User: The target is a response regulator from Carboxylicivirga, possibly just one domain of it: MKKQQRLKYYLVDDSSEFIEAIKLYIEYELKGTIIGSSSDGKLAISDNRIFDADVIIMDIVMKYLDGFSTSTILTETNPQLKIIAVTNSQEYITKRQLLSSGFSGCICKNCAFEELPLAISRVFEGKYHFSSDLLIDN

The starting binder is a nanobody: QVQLVESGGGLVRTGGSLRLSCAASGSTSGIVFMKWYRQAPGLQREWIATIFRDGRVEYASSVEGRFTGSRENEETVYLYLNNLEPEDTAVYYCEVLVLKGFRYYWGQGTQVTVSS

In silico complex, binder last:
């Protein structure tokens, strides 16, 4: 019976603490499956598993290849990918930068446990989700 | 409710060793990670180590090689302090992220005093 489908997640972040926390949150609270993770954008685009993800959760500030560049590369060839950016609340980021890089949303890392369910829901409805706590622009 | 209890602090001479412990009790449903911090008087709190569910430990550069973290069980971790120096004098705090509700909790700390 396929009444419930577990969403597949791919995580891109150089923080082991954040990866561990979000991985467990997804598995235990969201009932999702983690199909892979990478510590930077260069590793992420080299991992074919990322293209099987229903949702990609991606840090913006990373070594080697940042989240803007990584998302641009991924969505250029796979525009259907749903990528939600995560960032520190003190970073200056514009909605225009996020949209032009192919992100479907952006949330604050400190609020991830509170906002991620809503962000995913909106993104799957075909909407964008940008956290009001970021206060970047419209 | 979750409670954290740190213990194992005390007075020790330079070059000495201590073992700190942090035990979580209450409605945790499990631990995501436990972290050690310390705070000396008049200074900002300093992250020391993070002990993950699988037992892997990450350390601040200031203590790497001298301090060792380990996980005793799901709710208890240790921090072994070796080759202690006077600058290690501080209150050592434990912070935990628990699975139930994905909430953070902090203890009240345990004092470590290193005499010359």
């Amino acid at each position: 019976m396929k009444k419930q489908q577990r969403l597949k997640y791919y995580l891109v972040d150089d923080s082991s603490e954040f990866i561990e926390a979000i991985k467990l949150y997804i598995e235990y609270e969201l009932k999702g499956t983690i199909i892979g993770s990478s510590s930077d954008g260069k590793l992420a685009i080299s991992d074919n598993r990322i293209f099987d993800a229903d949702v990609i959760i991606m840090d913006i500030v990373m070594k080697y290849l940042d989240g803007f560049s990584t998302s641009t590369i991924l969505t250029e060839t796979n525009p259907q990918l749903k990528i939600i950016a995560v960032t520190n609340s003190q970073e200056y980021i514009t909605k225009r930068q996020l949209l032009s890089s192919g992100f479907s949303g952006c949330i604050c890392k400190n609020c991830a446990f509170e906002e991620l369910p809503l962000a995913i829901s909106r993104v799957f409805e075909g909407k964008y989700h940008f956290s009001s706590d970021l206060l970047i622009d419209n | 409710q979750v409670q954290l209890v740190e213990s194992g602090g005390g007075l020790v001479r330079t070059g000495g060793s201590l073992r700190l412990s942090c035990a979580a009790s209450g409605s945790t449903s499990g631990i995501v990670f436990m972290k050690w911090y310390r705070q000396a008087p008049g200074l900002q709190r300093e992250w020391i180590a993070t002990i993950f569910r699988d037992g892997r430990v990450e350390y601040a550069s200031s203590v790497e090689g001298r301090f060792t973290g380990s996980r005793e069980n799901e709710e208890t971790v240790y921090l072994y302090l070796n080759n202690l120096e006077p600058e290690d004098t501080a209150v050592y705090y434990c912070e935990v992220l628990v699975l139930k509700g994905f909430r953070y909790y902090w203890g009240q700390g345990t004092q470590v005093t290193v005499s010359s």

How does it sit on the target?

Advisor: All structures and binding effects here are computed, not measured. Numbering runs sequentially along each chain, without an antibody scheme.

The nanobody covers a mostly helical patch. In CDR1, Val32 rests on the target's Glu20, Ala21 and Leu24, while Phe33 and Lys35 meet target Glu17, the lysine through a salt bridge. In CDR2, Phe52 covers the target's Ser16, Glu17 and Glu20, and Glu58 hydrogen-bonds to that serine. CDR3's Leu97, Leu99 and Phe102 share a largely hydrophobic area including the target's Leu24, Tyr25 and Phe113.

User: What does Gly30→Ile do in the binder's CDR1?

Advisor: It brings a predicted gain and becomes the running best. Glycine has no stable contact, whereas isoleucine reaches target Tyr28, plausibly burying more hydrophobic surface. CDR3 also adjusts: Leu99 gains target Tyr25, while Leu97 and Phe102 shed contacts.

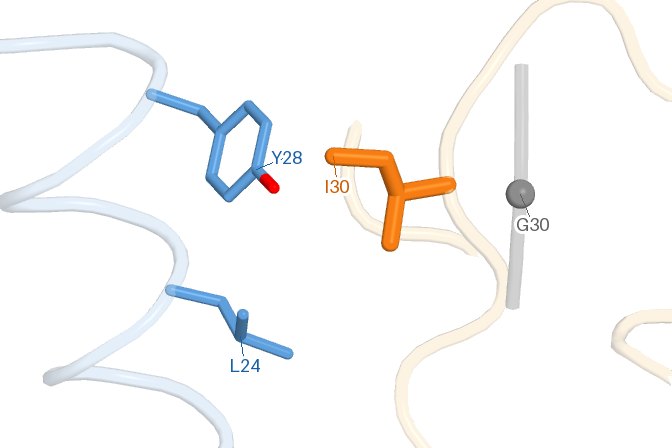
Gly30→Ile beside target Leu24 and Tyr28, with the old residue gray, the new one orange and target residues blue. Here and below, any dashes link polar atoms that lie close in one sampled model; the description keeps to bonds found in a majority of the models.

User: And Lys35→Asn/Phe102→Tyr/Tyr104→Arg?

Advisor: This underperforms badly in silico and is dropped. The salt bridge to target Glu17 moves from binder position 35 to the previously unengaged 104. Asn35 hardly reaches that glutamate, and binder Thr50 lets go of it. Tyr102 trades the target's Tyr25 for Ala21. No replacement can be blamed individually.

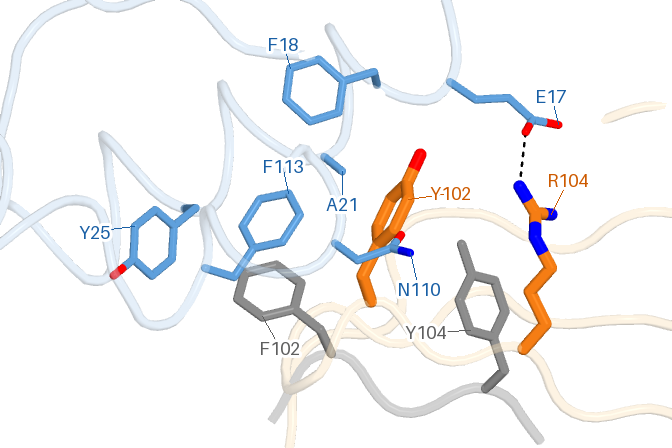
Phe102→Tyr/Tyr104→Arg with target Glu17, Ala21, Tyr25 and Phe113.

User: What about Lys35→Arg?

Advisor: The predicted effect is neutral, so lysine stays. Arginine preserves the salt bridge to target Glu17, suggesting that either positive side chain serves here.

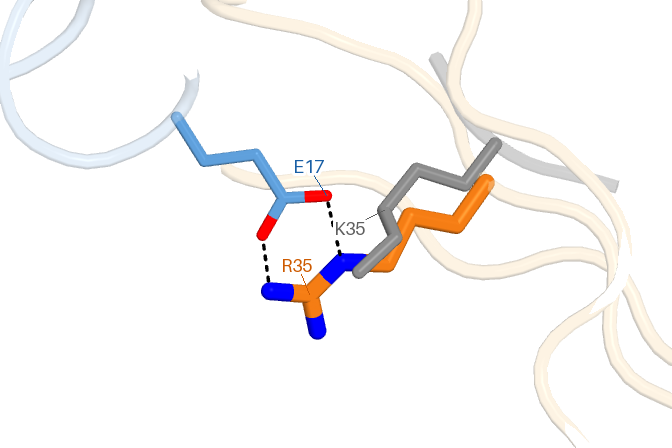
Lys35→Arg with target Glu17.

User: How does Phe33→Ser/Val98→Ile/Phe102→Tyr fare?

Advisor: Predicted binding is essentially unchanged, and the running best stands. Ser33 adds a hydrogen bond to target Glu17 that phenylalanine cannot make, but binder Thr50 loses its own. Tyr102 leaves the target's Tyr25 for Phe18 and Ala21, keeping Phe113. Neither residue at binder position 98 steadily engages the target.

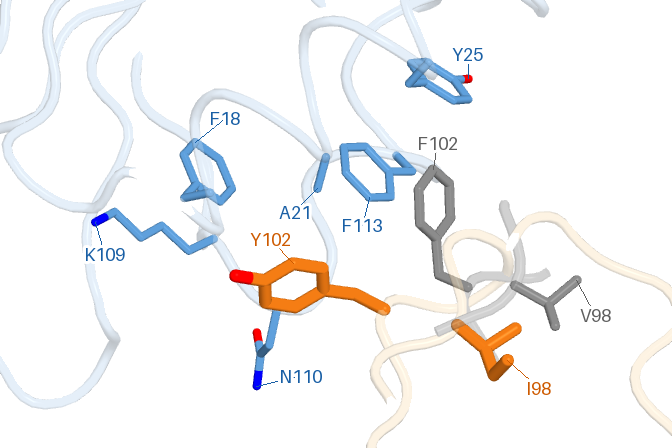
Val98→Ile/Phe102→Tyr with target Phe18, Ala21, Tyr25 and Phe113.

User: And Phe33→Ser/Lys35→Asn/Phe102→Tyr?

Advisor: This outperforms the running best in silico, and all three replacements carry forward. Ser33 and Asn35 both hydrogen-bond to target Glu17, replacing a ring contact and a salt bridge. Tyr102 again lies against the target's Phe18, Ala21 and Phe113. Small hydrogen-bond donors may suit the glutamate as a pair, though this design differs from the previous round's at both 35 and 98, so Asn35's share is uncertain.

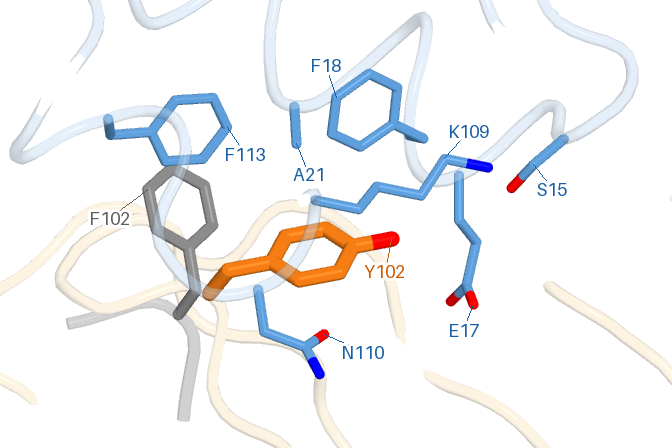
Phe102→Tyr with target Glu17, Phe18, Ala21 and Phe113.

User: What comes of Val32→His/Phe52→Thr/Tyr104→His?

Advisor: A large predicted loss, with no reliable placement of the binder. In the running best, Val32 and Phe52 cover the target helix around Glu20, and Tyr104 now hydrogen-bonds to target Glu17. Losing nonpolar cover may matter, but the effects cannot be separated.

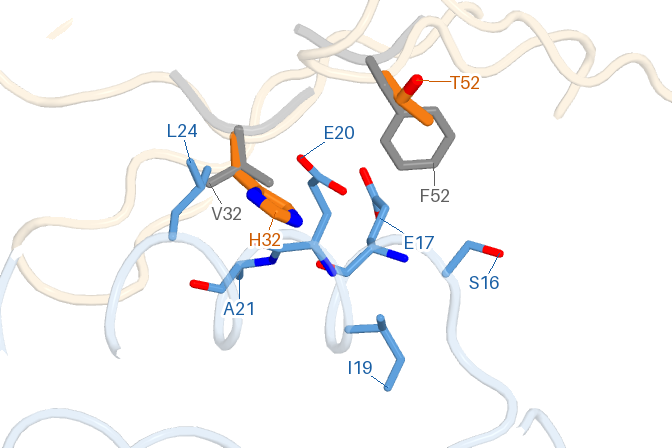
Val32→His/Phe52→Thr with target Ser16, Glu17, Glu20, Ala21 and Leu24.

User: And Phe52→Asn alone?

Advisor: It is predicted to impair binding severely, leaving the binding geometry uncertain. The phenyl ring spans the target's Ser16, Glu17 and Glu20, and a small amide probably cannot replace that broad surface. Even charged residues offer carbon atoms for a ring to rest on.

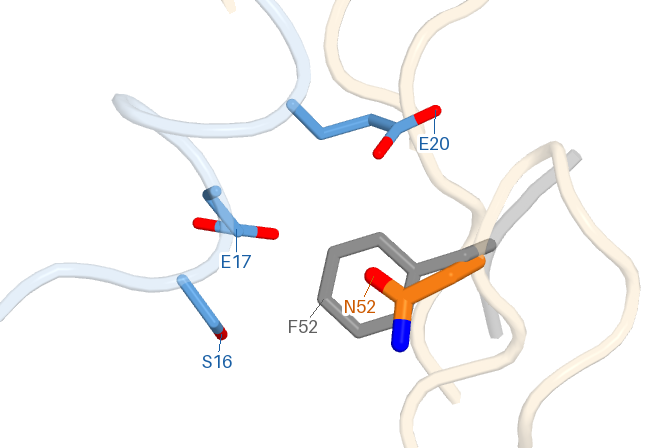
Phe52→Asn with target Ser16, Glu17 and Glu20.

User: What does Ser33→Asp/Gly101→Met/Tyr102→His do?

Advisor: The predicted effect is strongly negative, and no trustworthy complex emerges. Aspartate would put a negative charge where serine bonds to target Glu17, so repulsion is plausible. Added bulk near target Asn110 or altered ring packing against target Phe113 could also contribute.

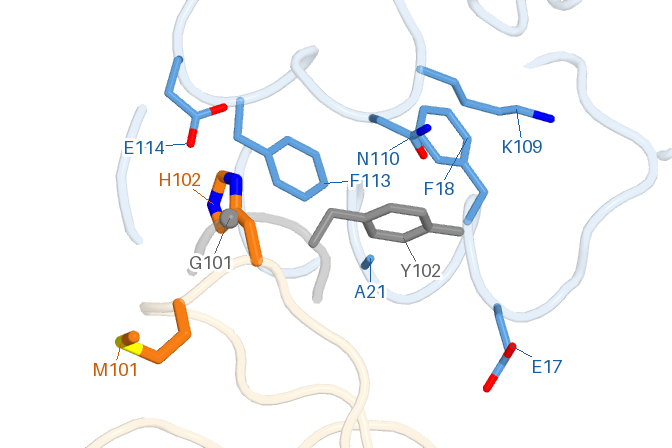
Gly101→Met/Tyr102→His with target Phe18, Ala21, Asn110 and Phe113.

User: How about Leu97→Lys in CDR3?

Advisor: It underperforms by a wide margin in silico. Lysine keeps leucine's contact with target Glu17 and adds a salt bridge, but binder Tyr104 loses its hydrogen bond and packing there. The new charge pair may not repay the cost of burying lysine and disturbing its neighbors.

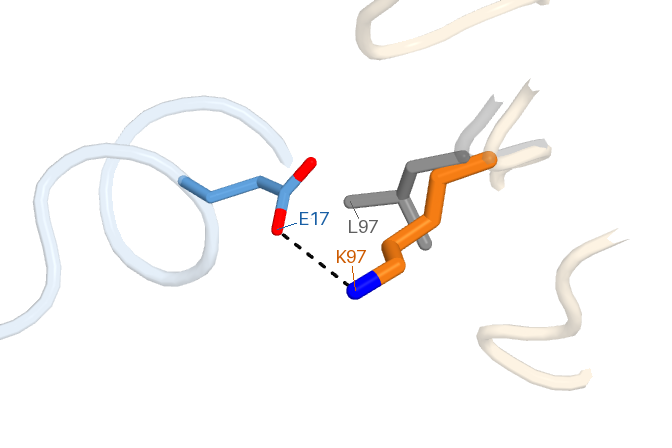
Leu97→Lys with target Glu17.

User: And Glu58→Phe/Leu97→Phe/Leu99→Tyr?

Advisor: The predicted loss is large, with no dependable structure to explain it. Phenylalanine cannot keep Glu58's hydrogen bond to target Ser16, and rings may be too bulky where the leucines meet the target's Glu17 and its Ala21, Leu24, Tyr25 and Phe113 patch.

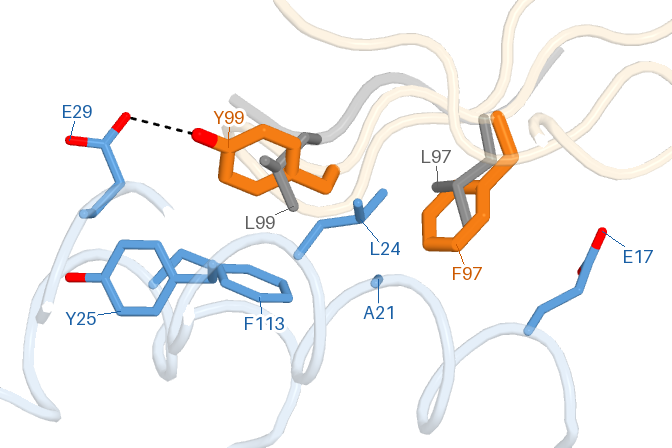
Leu97→Phe/Leu99→Tyr with target Glu17, Ala21, Leu24, Tyr25 and Phe113.

User: What happens with Thr50→Asn/Phe52→Tyr/Tyr102→Val?

Advisor: Binding is predicted to suffer greatly, and the binder's position is unresolved. Thr50 and Phe52 both touch target Glu17 in the running best, while valine would lack Tyr102's reach across the target's Phe18, Ala21 and Phe113. Any of the three replacements could be responsible.

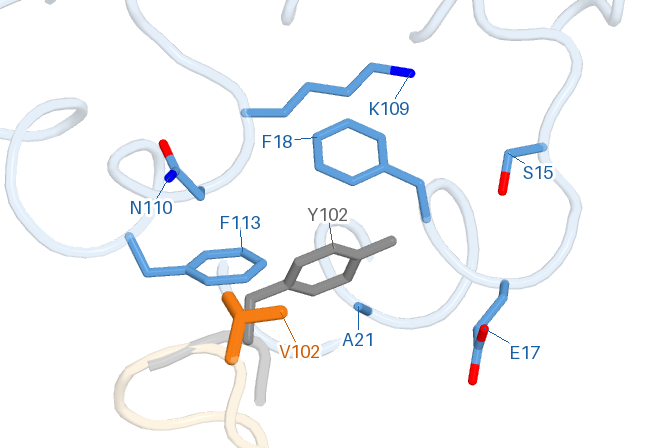
Tyr102→Val with target Phe18, Ala21 and Phe113.

User: What about Asn35→His?

Advisor: Its predicted effect is sharply negative. Histidine still hydrogen-bonds to target Glu17 and also presses against it, but binder Ser33 loses its hold on that residue. The larger ring seems to disrupt the shared arrangement.

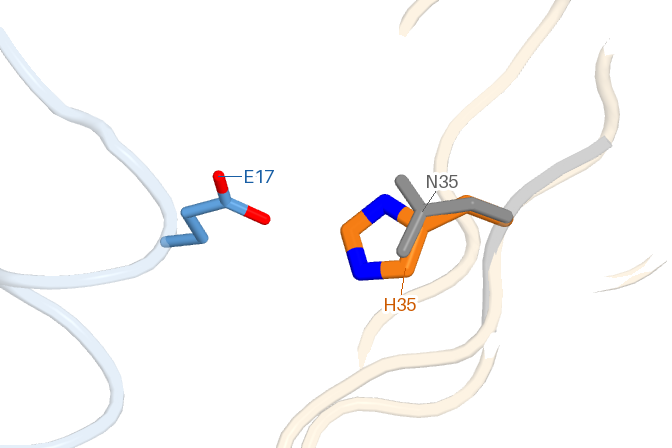
Asn35→His with target Glu17.

User: And Tyr102→Asp?

Advisor: That gives a steep predicted loss. Aspartate retains none of tyrosine's contacts with the target's Phe18, Ala21 and Phe113, and binder Tyr104 disengages from target Glu17. A short, charged side chain appears poorly matched to this hydrophobic patch.

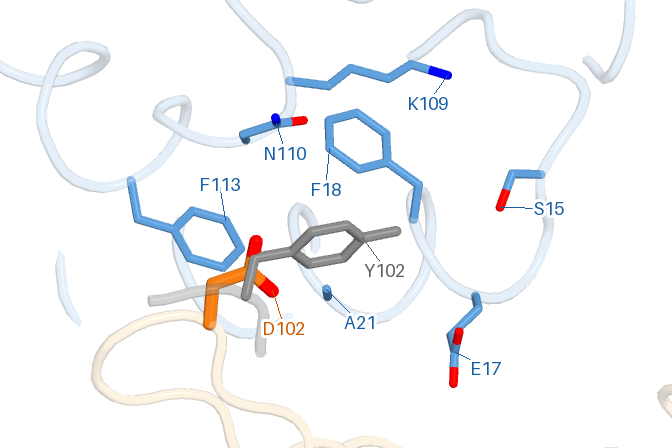
Tyr102→Asp with target Glu17, Phe18, Ala21 and Phe113.

User: How does Tyr104→Arg fare alone?

Advisor: It is predicted to improve binding and joins the running best. A salt bridge to target Glu17 replaces tyrosine's hydrogen bond and packing, perhaps also offsetting the nearby negative charge of binder Glu95.

This design differs from the second round's poor performer only in having Ser33 instead of phenylalanine. That isolates the serine as important in this setting, possibly because it leaves room for other side chains to reach the glutamate.

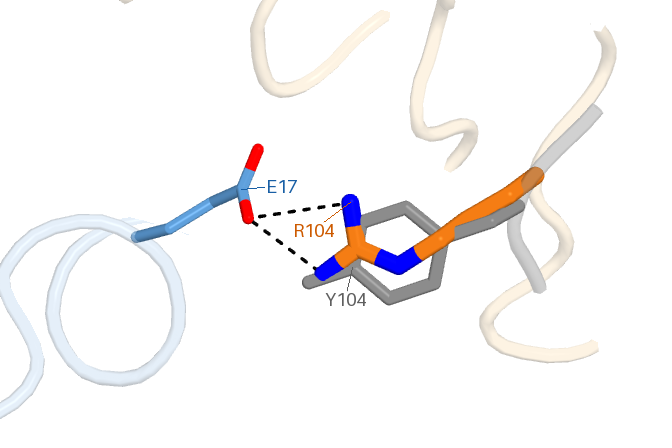
Tyr104→Arg with target Glu17.

User: What does Tyr102→Lys do?

Advisor: It heavily underperforms the running best in silico. Tyrosine now contacts the target's Ala21, Asn110, Ala112 and Phe113. Lysine keeps only Phe113 of these and adds a hydrogen bond to target Lys109's backbone, while binder Leu99 loses target Ala21. The bond apparently cannot make up for the ring's packing.

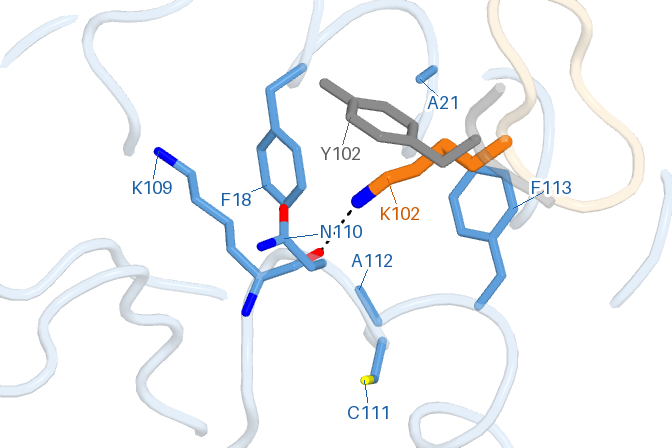
Tyr102→Lys with target Ala21, Lys109, Asn110, Ala112 and Phe113.

User: And Gly101→Ala, next door?

Advisor: The predicted effect is negative, so glycine stays. Glycine only grazes target Ala112, and alanine only grazes target Asn110, so contacts do not explain the loss. The loop may need glycine's backbone freedom.

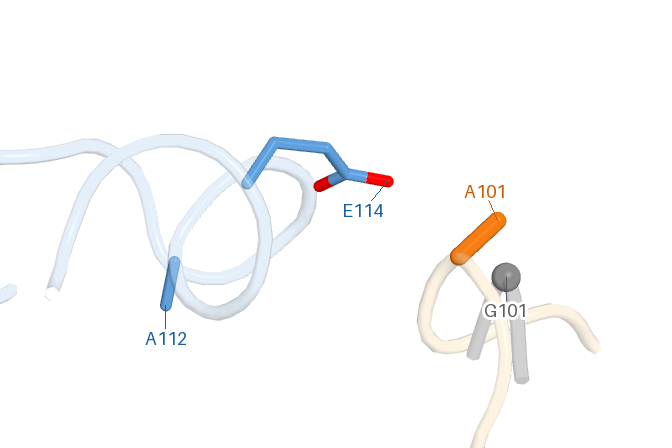
Gly101→Ala with target Ala112 and Glu114.

User: What about Thr50→Ile in CDR2?

Advisor: It comes out about level in silico and is not kept. Isoleucine leans on target Glu17, which threonine now only brushes, but binder Ser33 loses its packing there. The two changes may cancel.

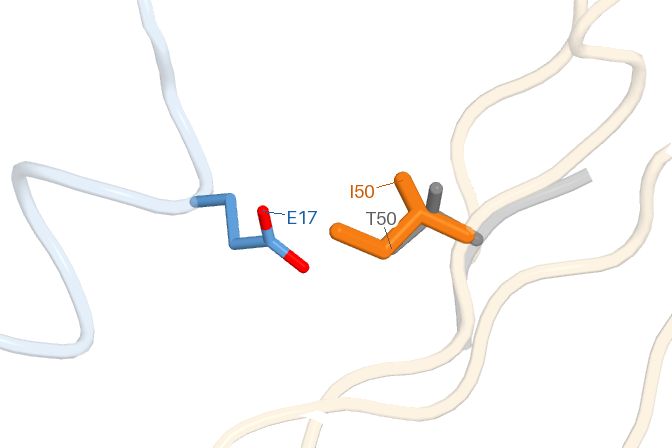
Thr50→Ile with target Glu17.

User: And Val32→Ile/Leu97→Tyr/Arg104→Asn?

Advisor: These are predicted to impair binding greatly, and yield no credible docked arrangement. Asparagine cannot keep arginine's salt bridge to target Glu17. The larger residues at binder positions 32 and 97 might also crowd the target helix, though no cause is isolated.

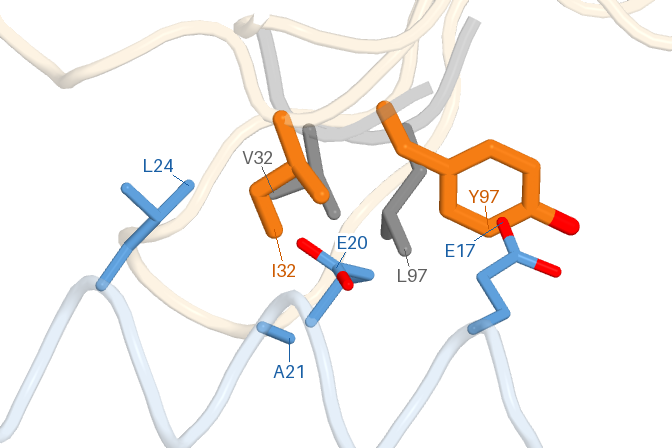
Val32→Ile/Leu97→Tyr with target Glu17, Glu20, Ala21 and Leu24.

User: Which design is best overall?

Advisor: The one carrying Gly30→Ile/Phe33→Ser/Lys35→Asn/Phe102→Tyr/Tyr104→Arg, with a confidently modelled interface and a large predicted gain over the start: QVQLVESGGGLVRTGGSLRLSCAASGSTSIIVSMNWYRQAPGLQREWIATIFRDGRVEYASSVEGRFTGSRENEETVYLYLNNLEPEDTAVYYCEVLVLKGYRRYWGQGTQVTVSS

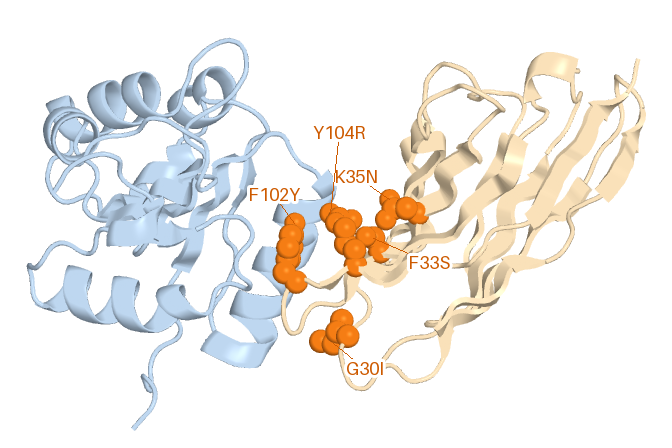
The whole complex, with the target pale blue, the binder pale orange and side chains that differ from the start as orange spheres.

User: What does this target want from a binder?

Advisor: The predictions favor a fitted polar network around target Glu17: small donors at binder positions 33 and 35, arginine at 104 and leucine alongside at 97. Binder Glu58 adds a hydrogen bond to target Ser16, though its value is never tested alone.

Around that network, they favor hydrophobic cover. Binder Ile30 meets target Tyr28, the binder's Val32 and Leu99 cover the helix around target Ala21 and Leu24, and binder rings at 52 and 102 lie against target Glu20 and Phe113 respectively.

They disfavor a small polar residue at 52, charge at 102, lysine at 97, histidine at 35 and even a methyl group at 101. An added contact with target Glu17 tends to bring no predicted benefit when it displaces a neighbor already holding that residue.